Side-chain replacements in a minibinder against a Pirellulaceae protein

The surface this binder covers is made mostly of helices, with a stretch of hydrophobic side chains bordered by loops and polar residues. It belongs to the dATP/dGTP diphosphohydrolase N-terminal domain-containing protein from Pirellulaceae.

The target sequence, which may be one domain of that protein, is: MAAVRRLKPMNPRRNGDLTNTRITEIRIETPPGCMGECDWHTARMLQSGALEYCGRRNAVKDGDCKGSVNLYTFDMIANVILESGFLDVPPSGNDYASTMGRYSIDLVIDGQQRNFQHDAAFTPPLFWAVVRLVEMMVGNAKWGEDHYNEAVATYPSRLDGSYYRGAKR

Our starting design is a 69-residue minibinder with two helices: MNARQILRKLLDVAREMNEIGRRIKAAREAGDDEETRRLEALFDRKAREAYRLLDMWFVQSKKEARDAQ

Folding the sequences together gives this model.
Amino acid sequence: MAAVRRLKPMNPRRNGDLTNTRITEIRIETPPGCMGECDWHTARMLQSGALEYCGRRNAVKDGDCKGSVNLYTFDMIANVILESGFLDVPPSGNDYASTMGRYSIDLVIDGQQRNFQHDAAFTPPLFWAVVRLVEMMVGNAKWGEDHYNEAVATYPSRLDGSYYRGAKR
Amino acid sequence: MNARQILRKLLDVAREMNEIGRRIKAAREAGDDEETRRLEALFDRKAREAYRLLDMWFVQSKKEARDAQ
Repeated sequence: MAAVRRLKPMNPRRNGDLTNTRITEIRIETPPGCMGECDWHTARMLQSGALEYCGRRNAVKDGDCKGSVNLYTFDMIANVILESGFLDVPPSGNDYASTMGRYSIDLVIDGQQRNFQHDAAFTPPLFWAVVRLVEMMVGNAKWGEDHYNEAVATYPSRLDGSYYRGAKR
Repeated sequence: MNARQILRKLLDVAREMNEIGRRIKAAREAGDDEETRRLEALFDRKAREAYRLLDMWFVQSKKEARDAQ
């Protein structure tokens, strides 16, 4: 039982030894109001490794694209979501809004869809971490031949104490 | 460190930051400006550590993905 989580150079999921996670889908939408400097896209990733991507503005790919993500990466991020307390992060109040807009994470967990949103300028640390990990998974996706292994552009979410201060906007 | 170990450290830092954040909120509500500033500085130091761990994870996960091919 010890080798299931270890990364190997070979097909680590052969013969069905991949741990089946409770999360079968992860979807992210980046903030549309990102001052025009950051990309606006959606990415939907399935437990199968399938990636459905749509670049909407300043994105690494324009329009609808398909690709694949590394399955060990998907499982690692899914386990982080389940183990970290991400699912218990309180929702932001309406007063936590900026001109950047919100990141949105949709998950399918045990067959049920859950949505999590936080403003890009006022993200709790666990939400921030999951957003960054998911975006890096997208950035490491295999696309058509021309886009394999391209890095994802950075995004403007902030990791500071603003989420906890309760300041009005 | 492998990618999984880096993720575990990142989660530990994020949990620490959640706790510091709750203390910031409590200090602000108590009007304790000195404690608020102290905790915000601590939060910033942890945030820099989190960014560093994320960068490390990015590099390591790409390497491990290549090695799995």

All the structures and binding effects here, however plausible, are computed rather than measured. Each mutant is made from the best design so far, the current lead, and compared with it. At first, that is the starting design.

Does Glu40Arg, in the second helix, hurt binding?

Prediction: Yes, it hurts badly. The binder's Glu40 forms a salt bridge with target Arg165, whereas the mutant cannot be placed reliably on the target. Reversing the charge probably turns an attraction into a repulsion. We keep the glutamate.

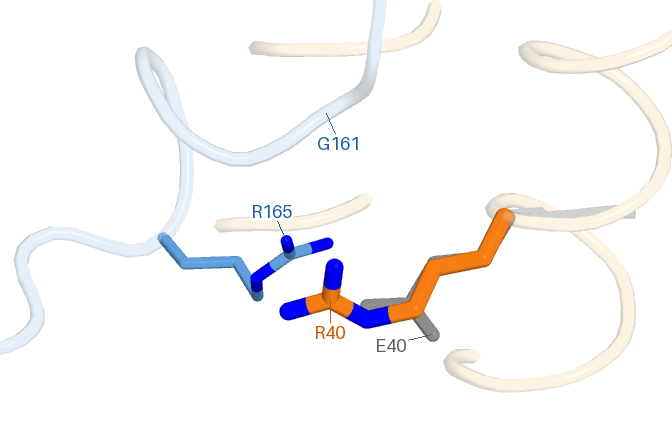
Glu40Arg overlaid on the lead's pose, with the old side chain gray, the new one orange, and target Gly161 and Arg165 blue. Here and below, any dashes link polar atoms that lie close in one sampled model; the text follows the consensus of the predictions, so the two can differ.

What does Gly21Phe, in the first helix, do to the strength of the complex?

Prediction: It weakens it greatly. The binder's Gly21 only grazes target Tyr164, and with phenylalanine there is no dependable model of the complex. Glycine may be useful here for the room it leaves, so a position with little contact need not be a space waiting to be filled.

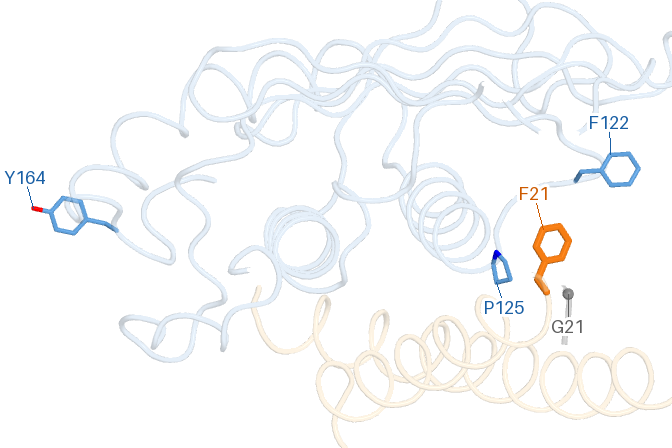
Gly21Phe with target Phe122, Pro125 and Tyr164.

Would you say Glu40Trp makes this a better or a worse binder?

Prediction: A much worse binder. Tryptophan cannot form the salt bridge to target Arg165, and again no convincing bound arrangement emerges. Since a neutral side chain also fails, repulsion is unlikely to be the whole story at position 40. Both results suggest that the negative charge matters, although added bulk may contribute.

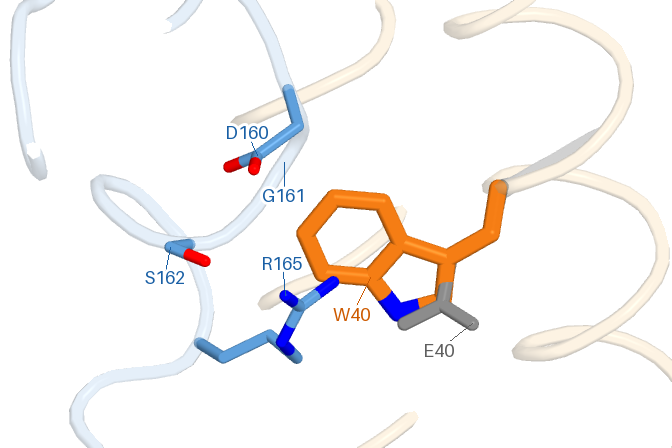
Glu40Trp overlaid on the lead's pose, with target Asp160, Gly161, Ser162 and Arg165.

Is the Phe58Ile mutant worse at binding than the current lead?

Prediction: Yes, far worse. Phe58, on the binder's second helix, rests against target Met136, but with isoleucine the binder's placement becomes uncertain. Both residues are hydrophobic, so shape is the likelier cause. Isoleucine branches right beside the backbone, which can be awkward in a closely packed helix.

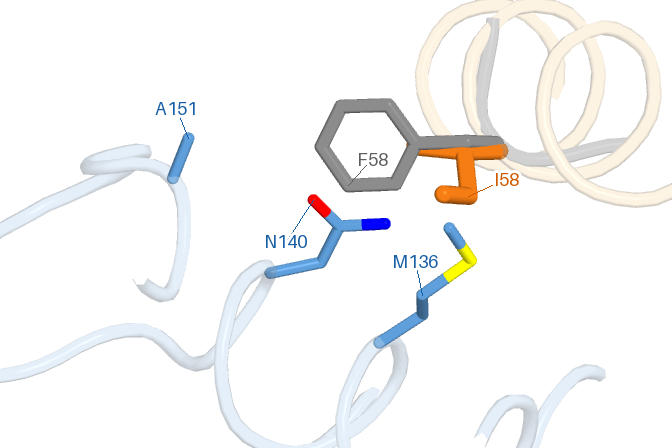
Phe58Ile overlaid on the lead's pose, with target Met136, Asn140 and Ala151.

Does Phe58Ala damage binding to the target?

Prediction: It doesn't; binding improves greatly. Alanine still touches target Met136, so that contact needs no aromatic ring. The gain comes even though binder Arg28 loses its hydrogen bond to the backbone of target Arg165. Small, unbranched and favorable to helices, alanine may let the second helix settle more comfortably than either phenylalanine or isoleucine does. This mutant becomes the current lead.

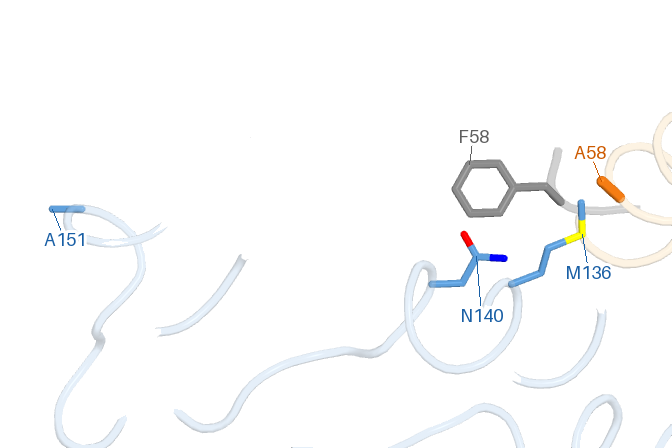
Phe58Ala with target Met136, Asn140 and Ala151.

Can Asp67Glu be regarded as beneficial for engaging the target?

Prediction: No, it is inconsequential. Position 67 lies near the end of the binder's second helix, where neither residue makes lasting contact with the target. Keeping the charge and lengthening the side chain by one carbon gives the interface nothing new, and the aspartate stays.

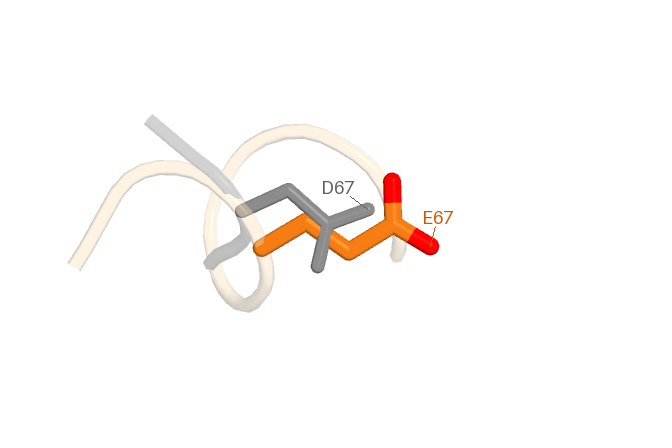
Asp67Glu with the lead overlaid on the mutant's pose and no target residue near enough to draw.

Does Phe43Val hurt the binder's hold on the target?

Prediction: Yes, severely. In the current lead, Phe43 reaches from the second helix to target Pro125, while the valine mutant finds no trustworthy fit. Aromatic rings sit well against proline, and the short, branched valine probably cannot supply the same surface. Thus two phenylalanines on one helix can respond very differently to being made smaller. Phe43 is retained.

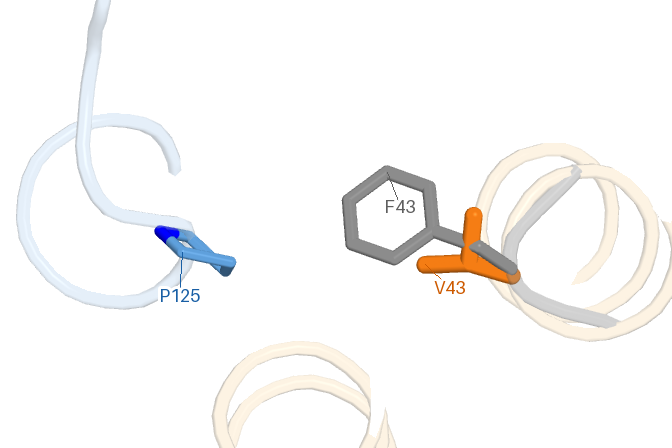
Phe43Val overlaid on the lead's pose, with target Pro125.

What does Arg4Met, near the start of the first helix, do to the strength of the complex?

Prediction: It strengthens it. Arginine only brushes target Met76, whereas methionine lies against Leu18, Met76 and Val80. A flexible, uncharged side chain seems to suit this hydrophobic patch. Contacts also appear further along the helix, between binder Arg8 and target Glu83, binder Leu11 and target Ala129, and binder Asn18 and target Pro125, so the benefit may extend beyond position 4. The current lead now carries Arg4Met and Phe58Ala.

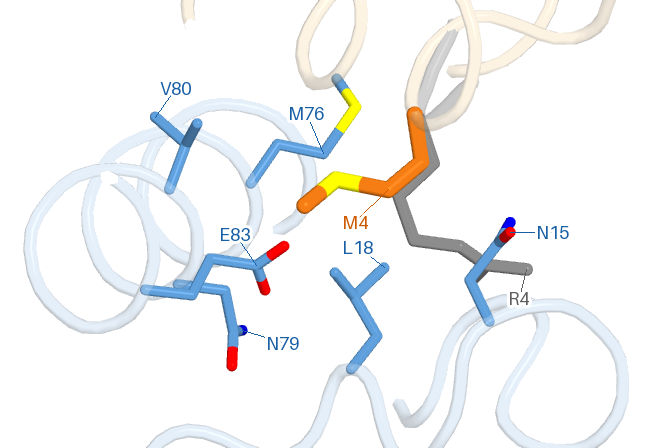
Arg4Met with the lead overlaid on the mutant's pose, near target Leu18, Met76, Asn79 and Val80.

Could you judge whether Gln5Asn gives a better or a worse binder?

Prediction: Neither; it stays comparable. Although position 5 is next to the binder's Met4, neither glutamine nor asparagine engages the target consistently. Successive residues in a helix point about a hundred degrees apart, so neighbors can have quite different roles. The lead is unchanged.

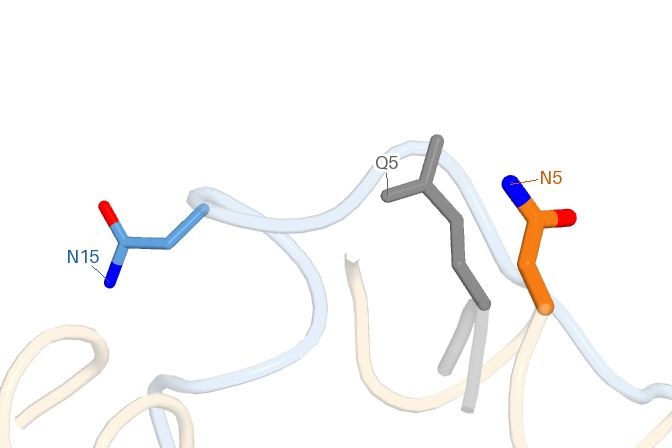
Gln5Asn with target Asn15.

Is the Leu7Ala mutant worse at binding than the current lead?

Prediction: No, it's better. Leu7, in the binder's first helix, touches target Met76, Val80 and Leu133, and alanine keeps only Val80. However, binder Leu10 now meets target Ala129 and Leu133, and binder Asn18 gains a hydrogen bond to the backbone of target Leu126. The binder's Arg8 and Asn18 give up their packing against target Glu83 and Pro125, respectively. The smaller residue may allow the helix as a whole to seat better. Leu7Ala joins the current lead.

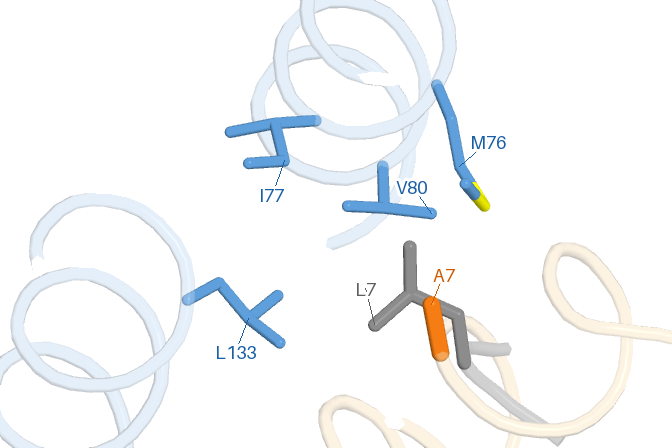
Leu7Ala with target Met76, Ile77, Val80 and Leu133.

Would you expect Leu54Phe, in the second helix, to damage binding?

Prediction: It doesn't; binding is stable. Leucine contacts target Trp128, Arg132 and Met136, and phenylalanine exchanges Trp128 for Leu133. Elsewhere, binder Glu40 loses its salt bridge to target Arg165, and binder Lys62 leaves target Asn140. The new packing may offset these losses. Notice that the salt bridge can lapse here without an evident penalty, so its loss alone may not explain the results at position 40. We keep leucine.

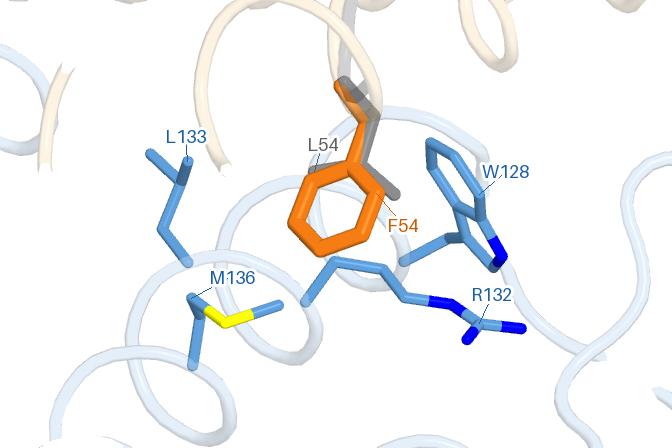
Leu54Phe with target Trp128, Arg132, Leu133 and Met136.

Can Glu64Asp be counted as a benefit to binding?

Prediction: No, it makes little difference. Late in the binder's second helix, Glu64 lies against target Tyr72 and forms a hydrogen bond with it. The shorter aspartate keeps only the packing, and binder Ala68 also comes to touch that tyrosine. Hydrogen bonds from binder Asn18 to target Tyr164 and from binder Gln69 to target Lys142 disappear too. Such bonds may be worth little when water can take their place. The replacement is not carried forward.

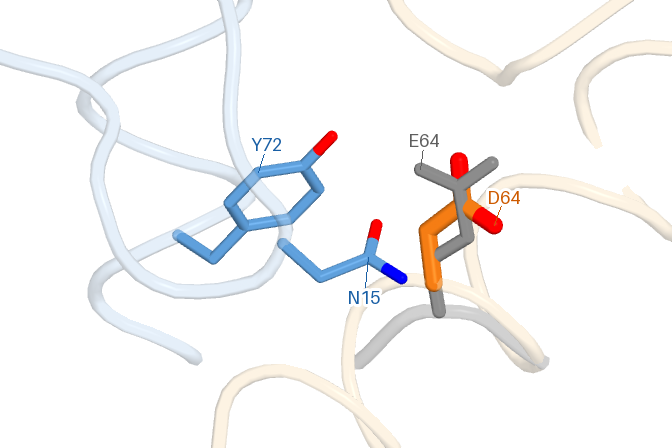
Glu64Asp with the lead overlaid on the mutant's pose, near target Asn15 and Tyr72.

Does Arg8Lys, in the first helix, hurt binding?

Prediction: No, binding is essentially unchanged. In the current lead, Arg8 forms a salt bridge with target Glu83. Lysine keeps the positive charge but makes only glancing contact with target Val80 and Glu83. Either a nearby charge is enough or this bridge contributes little. Arginine remains.

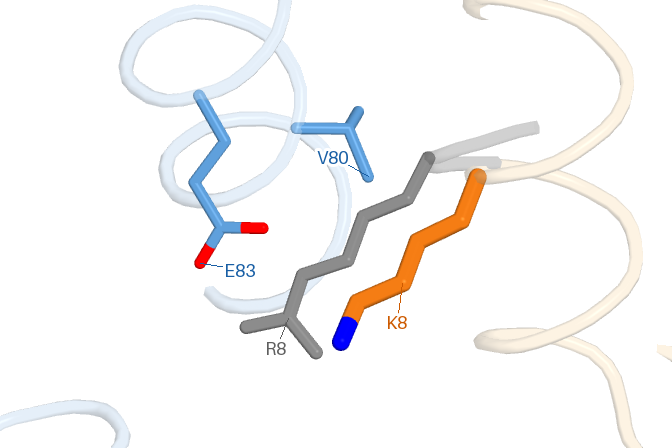
Arg8Lys with target Val80 and Glu83.

What does Ala50Ile, in the second helix, do to the strength of the complex?

Prediction: Nothing notable. Alanine touches target Trp128, and isoleucine reaches Leu159 as well. Binder Leu11 picks up target Val130 and Leu133, and binder Ala68 picks up target Tyr72. Against that, binder Ala14 parts from target Pro125, binder Leu54 parts from target Met136, and binder Asn18 loses a hydrogen bond to target Tyr164. The gains and losses appear to cancel, and the lead keeps alanine.

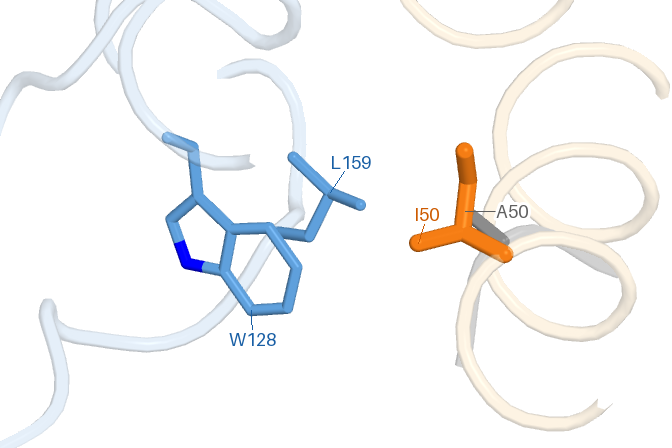
Ala50Ile with target Trp128 and Leu159.

May I ask whether Ala7Tyr turns this into a better or a worse binder?

Prediction: A far worse binder. Alanine sits against target Val80, whereas tyrosine meets target Met76 and the binder adopts a different pose. The ring probably cannot fit where the first helix approaches the target. This agrees with alanine outperforming leucine, since both comparisons favor the smaller residue. Ala7 stays.

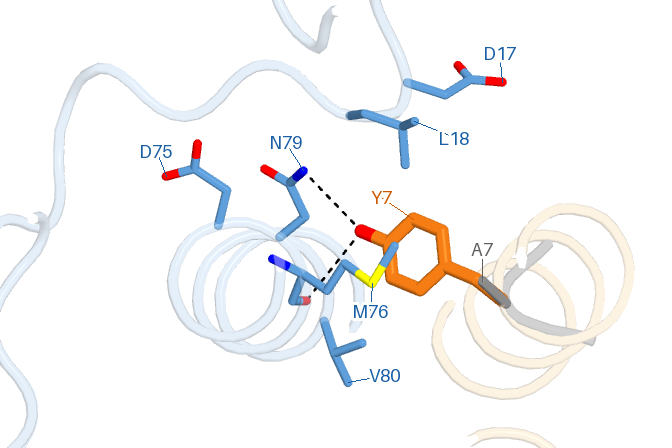
Ala7Tyr with the lead overlaid on the mutant's pose, near target Leu18, Met76, Asn79 and Val80.

Is the Lys62Arg mutant worse at binding than the current lead?

Prediction: No, they're comparable. Both side chains extend from the binder's second helix to rest on target Asn140. Each is long and positively charged, and the site shows no clear preference. Lysine is kept.

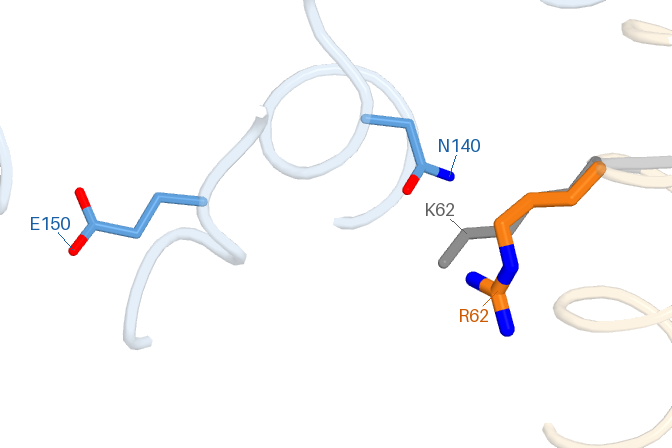
Lys62Arg with target Asn140 and Glu150.

The best design overall carries Arg4Met, Leu7Ala and Phe58Ala, and is predicted to bind far better than the starting design. Its sequence is: MNAMQIARKLLDVAREMNEIGRRIKAAREAGDDEETRRLEALFDRKAREAYRLLDMWAVQSKKEARDAQ

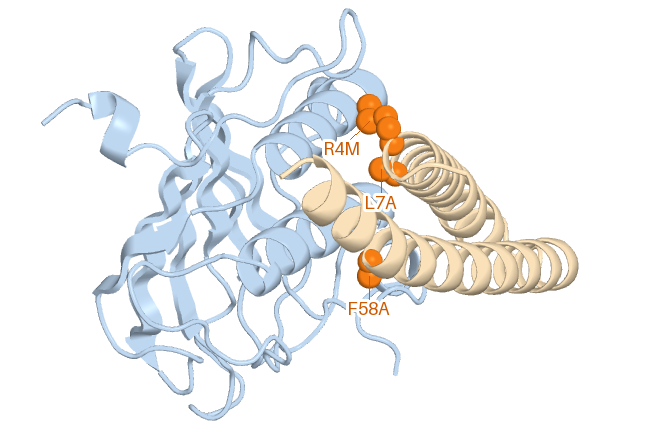
The whole final complex, with the target pale blue, the binder pale orange and the side chains that differ from the start as orange spheres.

What, then, does this target want from a binder? The predictions favor two helices presenting a closely fitted hydrophobic face. On the first, binder Met4 covers the patch of target Leu18, Met76 and Val80, while binder Leu10, Leu11, Ala14 and Met17 spread across target Pro125, Leu126, Ala129 and Leu133. On the second, binder Phe43 meets target Pro125, binder Tyr51 and Leu54 meet target Trp128, and binder Trp57 lies among target Thr73, Ile77, Leu133 and Met136. Several of these residues are never varied, so their importance is inferred from the modelled structure alone.

Among the binder positions tested, the predictions favor a flexible hydrophobic side chain at 4, alanine at 7 and 58, glycine at 21, an acidic residue at 40 and an aromatic ring at 43. They tolerate conservative replacements at 5, 8, 62, 64 and 67, and somewhat larger hydrophobic residues at 50 and 54, without rewarding them. They argue against large rings at 7 and 21, a positive or bulky residue at 40, valine at 43 and isoleucine at 58.